Client: Which surface of the target, an SRPBCC domain-containing protein from Echinicola, does this 77-residue minibinder cover?

Target: MTSIEHLNPIKASKETVYQALISQEGLGKVWTPKLSVRPEVGAINEFDFDEGYITKMKVLELKDNERVFWECVDSDEEWIGTKISFELIEKDGITDVVLKHYDWRELTDFYRFCNYHWAMFLKRLKEYCEGK

Starting binder: QRRDAELARRLGRYRRLAMEELRSHGAKNGSSRRTIRRYFRALRRLYAEVDDAEFSAQIFSFFLRLYRAFLEAVRSQ

Consultant: It covers a patch of helices, strands and loops. Its second and third helices lie against target aromatics such as F49, Y53, F110, F113 and Y116, bordered by the acidic loop residues E51, D76 and E78. All structures and outcomes here come from computation, not from experiment.

Client: With the starting binder as the current lead, what does F60Y do?

Consultant: Binder F60, on helix 3, sits among the target's F49, W79, F110, F113 and H117. Computed binding goes down sharply, and no reliable complex emerges. The pocket probably has no room or partner for the added hydroxyl.

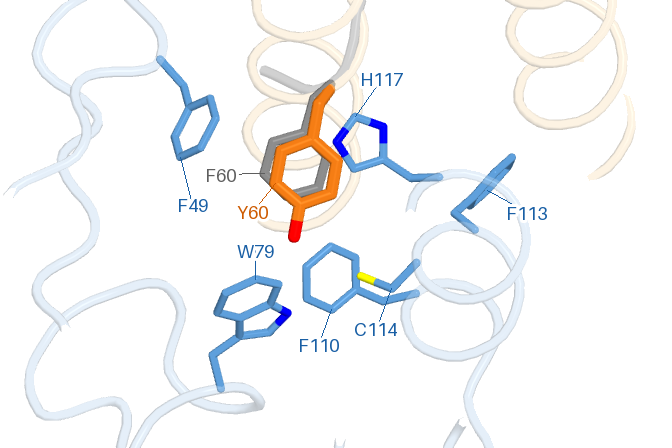
F60Y with target F49, W79, F110, F113, C114 and H117; old side chains are gray, new ones orange and target residues blue. Each close-up shows one of several predicted models, with close polar atoms joined by dashes; only those that persist from model to model count as bonds in the text.

Client: And D51N/F60E/Y67N?

Consultant: Besides F60, this replaces the binder's loop residue D51, which grazes target R124 and E127, and its helix 3 residue Y67, which hydrogen-bonds to target E78 and lies against D109 and F110. The design ranks far lower, with no dependable pose. Burying a charge among aromatics is a plausible cause, though the swaps cannot be separated.

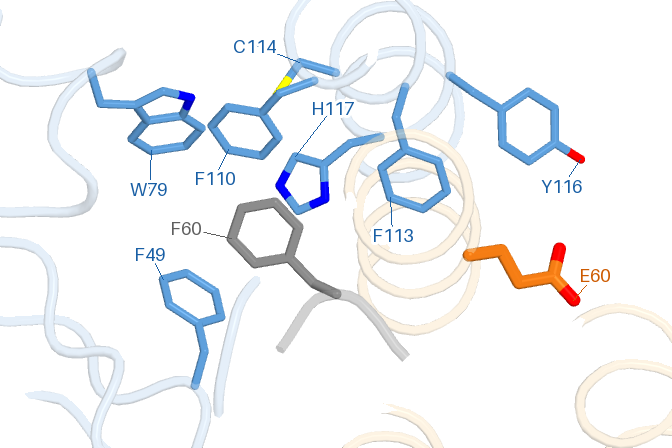
F60E, overlaid on the lead's pose, with target F49, W79, F110, F113 and H117.

Client: What about R44Q/F63N/R68F?

Consultant: R44, on binder helix 2, rests on target Y116 and makes a backbone hydrogen bond with it. On helix 3, F63 touches target F110 and F113, and R68 forms salt bridges with target D76 and E78. The combination is predicted to be very damaging, leaving the binding mode uncertain. Losing both aromatic packing and charge pairing could explain that.

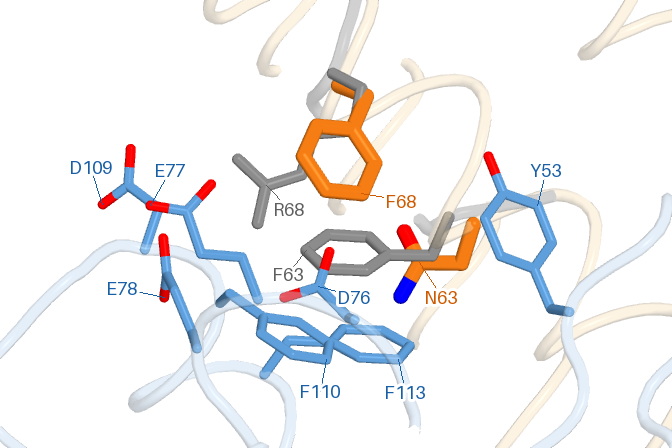
R68F and F63N, overlaid on the lead's pose, with target D76, E78, F110 and F113.

Client: How does F40Y/A53I/S61T fare?

Consultant: Binder F40, on helix 2, skims target D109. On helix 3, A53 touches target K29, while S61 hydrogen-bonds to the backbone of target F49 and nestles against E51 and Y53. Predicted affinity falls steeply, and the binder finds no convincing placement. Branching may crowd the serine's site, but any of the three could be responsible.

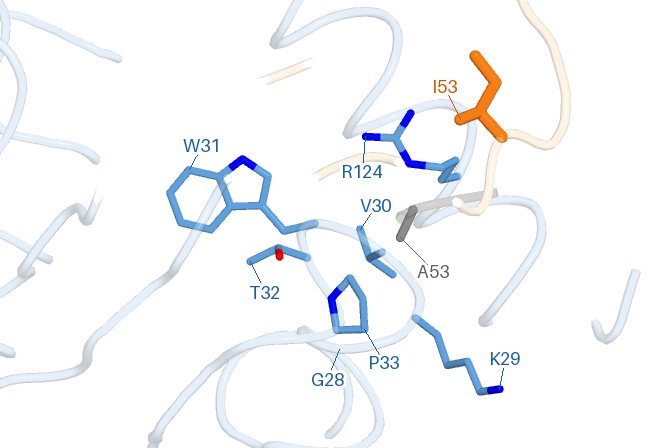
A53I, overlaid on the lead's pose, with target K29, V30, W31, P33 and R124.

Client: What happens with D52E/F63M?

Consultant: D52, in the binder's loop, just reaches target R124, and F63 lies on target F110 and F113. This pair ranks much lower and yields no trustworthy structure. Methionine may be a poor substitute for a flat ring, although the longer acid could also contribute.

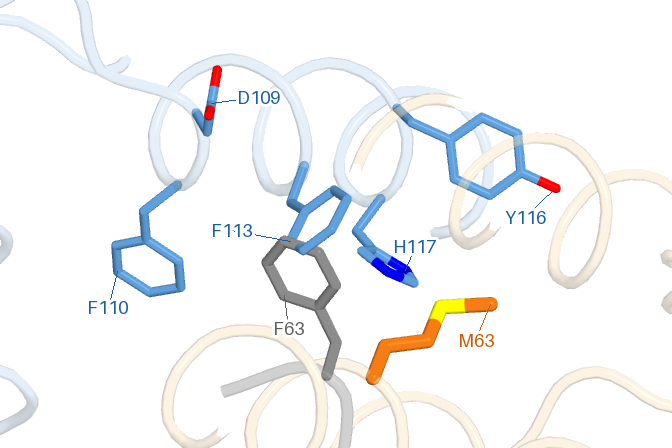
F63M with target D109, F110, F113, Y116 and H117.

Client: And A48R by itself?

Consultant: A48, on binder helix 2, lightly brushes target Y116 and M120. The swap is predicted to be very harmful, with no settled pose. A long, charged side chain probably suits this hydrophobic spot poorly.

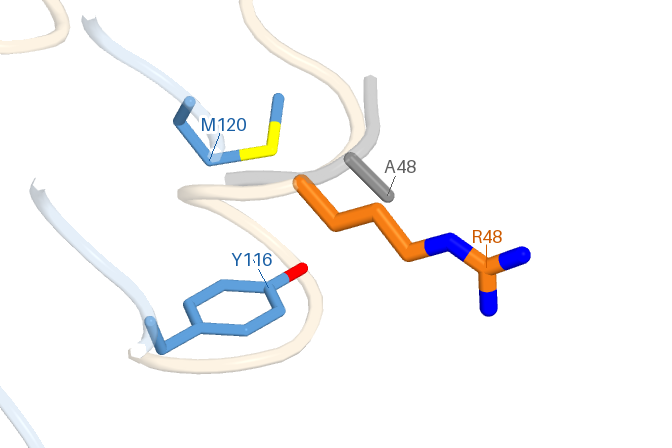
A48R with target Y116 and M120.

Client: What does F40W do?

Consultant: Binder F40 has only its faint contact with target D109. Computed binding goes down a long way, and the complex becomes uncertain. That contact does not explain the result; the larger ring might disturb the binder's own packing.

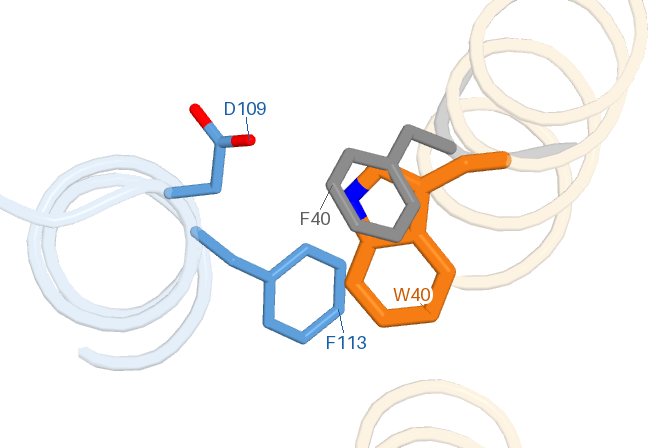
F40W, overlaid on the lead's pose, with target D109 and F113.

Client: How about D52S?

Consultant: Binder D52 is the loop aspartate at the fringe of target R124. The design ranks higher and becomes the current lead. Serine also hardly reaches R124, but binder R68 gains a salt bridge with target E77. The effect is presumably indirect, perhaps through how the loop positions helix 3.

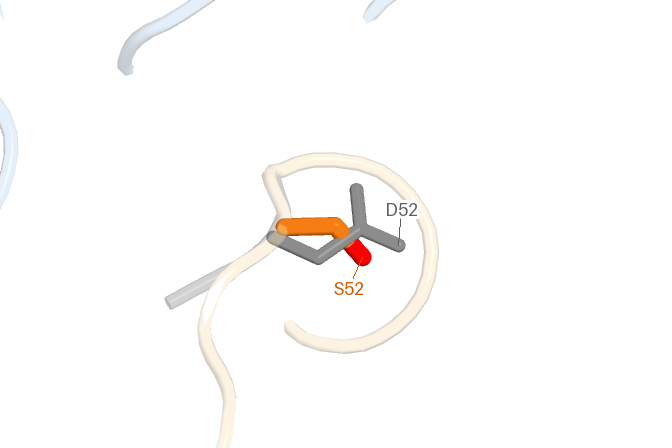
D52S, with no target residue close enough to be drawn.

Client: What comes of L64A/L71E?

Consultant: Both are on binder helix 3, where L64 presses on target Y53, D76 and F110, and L71 grazes target E78. Predicted affinity rises greatly, making this the current lead, with D52S retained.

A64 keeps Y53 and F110 but leaves D76, and E71 has no steady partner. Binder R37, F40 and Q58 pick up contacts with target D109, R112 and D50, respectively, while R44 loses its backbone hydrogen bond and Y67 its contact with D109. A smaller residue at 64 may let the helices settle better, but neither swap is tested alone.

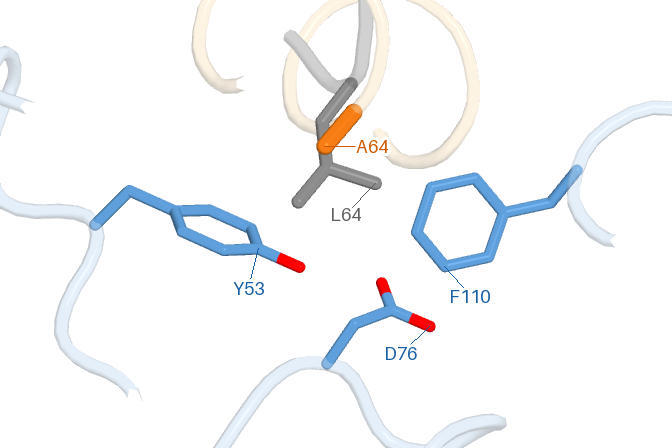
L64A with target Y53, D76 and F110.

Client: And Y47A?

Consultant: Y47, on binder helix 2, spans target F113, Y116, H117 and M120, and hydrogen-bonds to H117. The swap is predicted to be harmful. Alanine reaches only Y116, and binder R37 and F40 lose contacts with target D109 and R112. Tyrosine likely suits this site by offering both a broad ring and a polar tip.

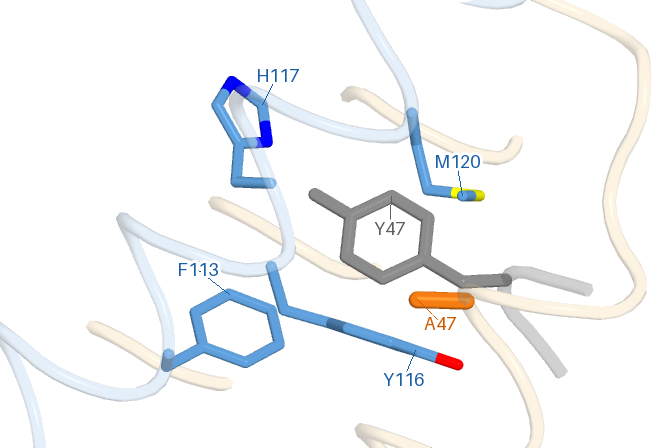
Y47A with target F113, Y116, H117 and M120.

Client: What about R44E/Y67E?

Consultant: Binder R44 rests on target Y116, while Y67 lies against target F110 and hydrogen-bonds to E78. Computed binding goes down heavily, with no credible pose. Glutamate at 67 would remove the ring and face an acidic loop, a likely penalty, though the swap at 44 may add to it.

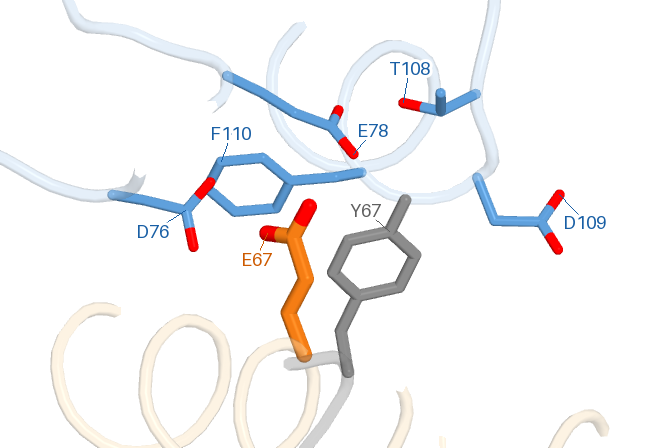
Y67E, overlaid on the lead's pose, with target D76, E78, D109 and F110.

Client: How does R44W fare?

Consultant: Binder R44 touches only target Y116. This design ranks lower than the current lead. Tryptophan covers both F113 and Y116, and binder A48 and A53 gain contacts with target Y116 and V30, but binder R37 loses its salt bridge to target D109. The extra packing may not repay that loss here.

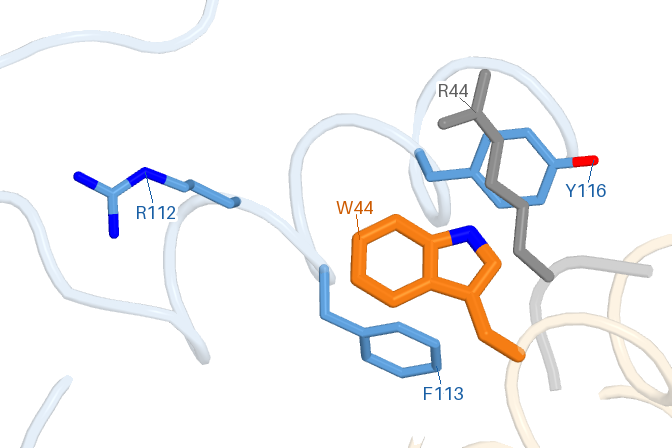
R44W with target R112, F113 and Y116.

Client: And Y67T?

Consultant: This replaces the binder tyrosine that contacts target E78 and F110. Predicted affinity falls drastically, and no reliable pose remains. Threonine has a hydroxyl too, but is probably too short to reach E78 or cover F110.

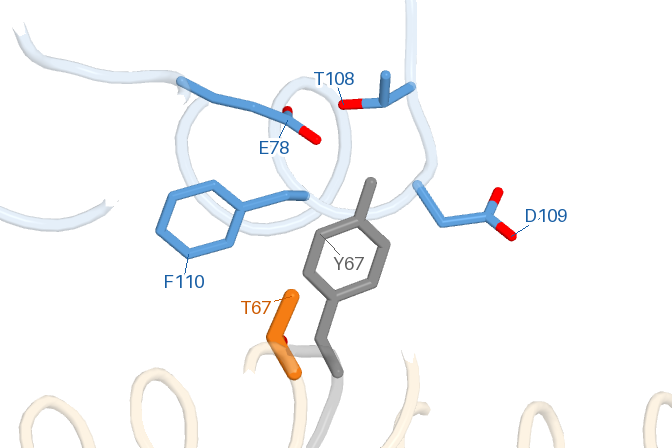
Y67T, overlaid on the lead's pose, with target E78, T108, D109 and F110.

Client: What does R37K/R75K do?

Consultant: R37, on binder helix 2, forms a salt bridge with target D109, close to the like-charged R112. R75, on helix 3, pairs with target E77. The swaps are predicted to be damaging. Neither lysine holds a steady contact, and binder F40 and F63 lose some packing. Arginine's longer reach and broader charged group may matter at one or both sites.

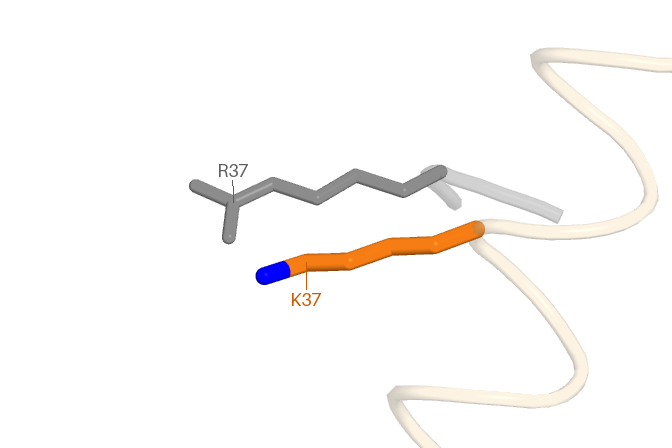
R37K, with the old binder overlaid on the new pose and no target residue close enough to be drawn.

Client: What happens with I59T/F60L/S61I?

Consultant: Along binder helix 3, I59 skims target F113, F60 fills the aromatic pocket, now including target Y53, and S61 hydrogen-bonds to the target's F49 backbone. The design ranks far lower, without a dependable complex. Leucine may underfill the pocket and isoleucine cannot make the serine's side-chain bond, but their shares are unknown.

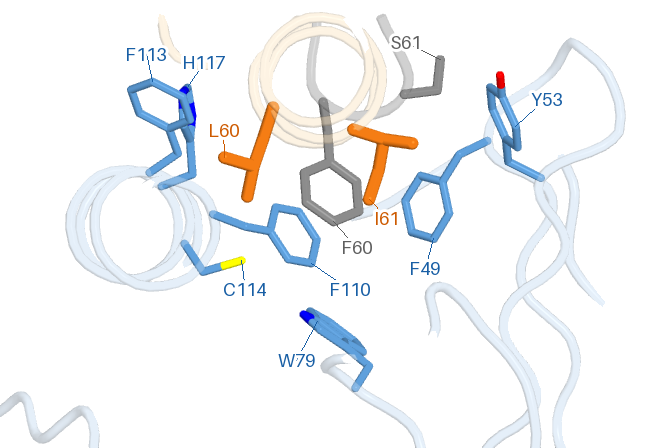
F60L and S61I with target F49, Y53, W79, F110, F113 and H117.

Client: How about R44M/V50Q/Y67K?

Consultant: Binder R44 touches target Y116, V50 in the loop has no steady partner, and Y67 meets target E78 and F110. Computed binding goes down sharply. Yet M44 contacts F113 and Y116, and K67 keeps F110 and forms salt bridges with D76 and E78, while Q50 stays free.

Further along the interface, binder A53, A57 and Q58 lose contacts with target K29, T32 and D50, and binder E71 comes close to the like-charged target E78. The new salt bridges apparently cannot offset these changes.

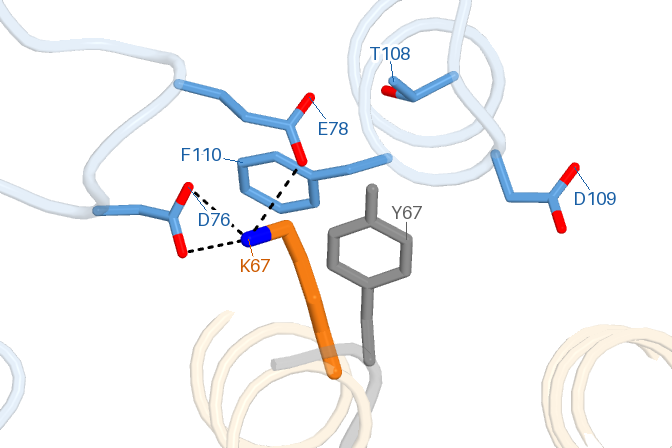
Y67K with target D76, E78, T108, D109 and F110.

Client: And L43Y/R68Y?

Consultant: L43, on binder helix 2, grazes target F113, while R68 pairs with target D76, E77 and E78. The combination is predicted to be very harmful, and its pose is uncertain. As with R68F, removing the positive charge from this acidic loop is a likely cause, though neither swap at 68 appears alone.

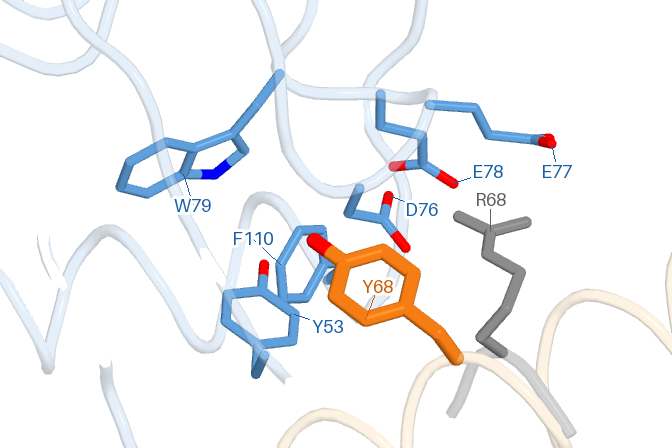
R68Y, overlaid on the lead's pose, with target D76, E77 and E78.

Client: What comes of R44W/D51E/A53V?

Consultant: Binder R44 rests on target Y116, binder D51 has no steady contact, and A53 touches only target K29. Predicted affinity rises, and this becomes the current lead. W44 again covers F113 and Y116, and binder R37 again loses its salt bridge. The binder's E51 just reaches target R124, while V53 fits against target K29, V30, W31, P33 and R124.

Since R44W alone ranks lower, the gain depends on one or both of the other swaps. Valine's wider packing is the likelier reason, although the larger A53I belongs to a much lower-ranked combination.

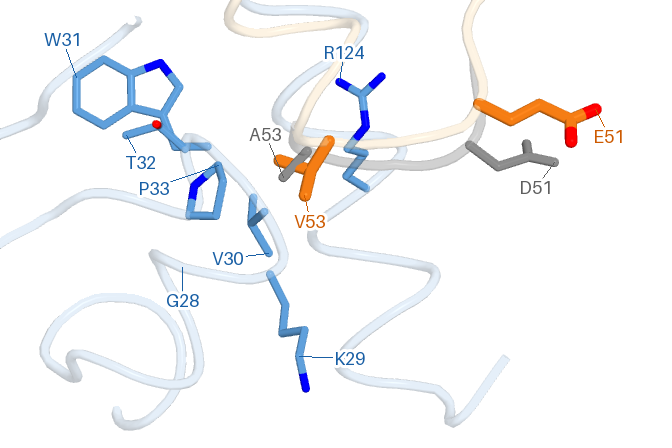
A53V and D51E with target K29, V30, W31, P33 and R124.

Client: Which design is best overall?

Consultant: That one, carrying R44W/D51E/D52S/A53V/L64A/L71E. It ranks far higher than the start, and its predicted interface is confident.

Final binder: QRRDAELARRLGRYRRLAMEELRSHGAKNGSSRRTIRRYFRALWRLYAEVESVEFSAQIFSFFARLYRAFEEAVRSQ

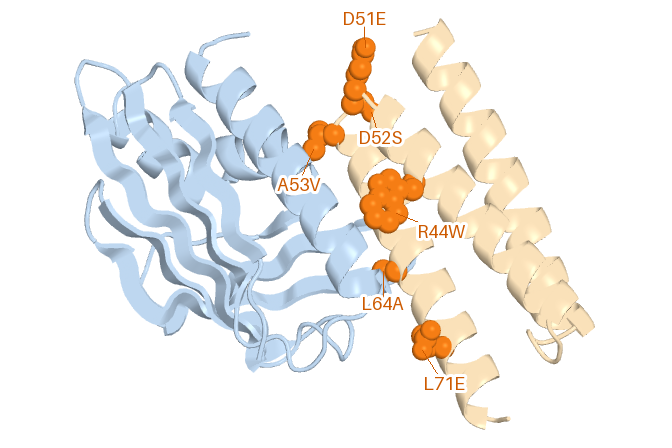
The whole final complex, with the target pale blue, the binder pale orange and side chains that differ from the start as orange spheres.

Client: So what does this target want from a binder?

Consultant: The predictions favor three aromatic anchors on the binder: phenylalanine at 60 in the pocket around target F49, W79 and F113, tyrosine at 47 bonding to target H117, and tyrosine at 67 between target F110 and E78. With evidence only from combined swaps, they also favor phenylalanine at 63 against target F113, arginine at 68 facing the acidic loop, serine at 61 for the target's F49 backbone, alanine at 64 and valine at 53. Serine is preferred to aspartate at binder position 52.

They argue against polar groups at binder position 60, shortening the tyrosines, arginine at 48 and tryptophan at 40. Extra local contacts, like those of W44 or K67, do not ensure better predicted binding when contacts elsewhere are lost.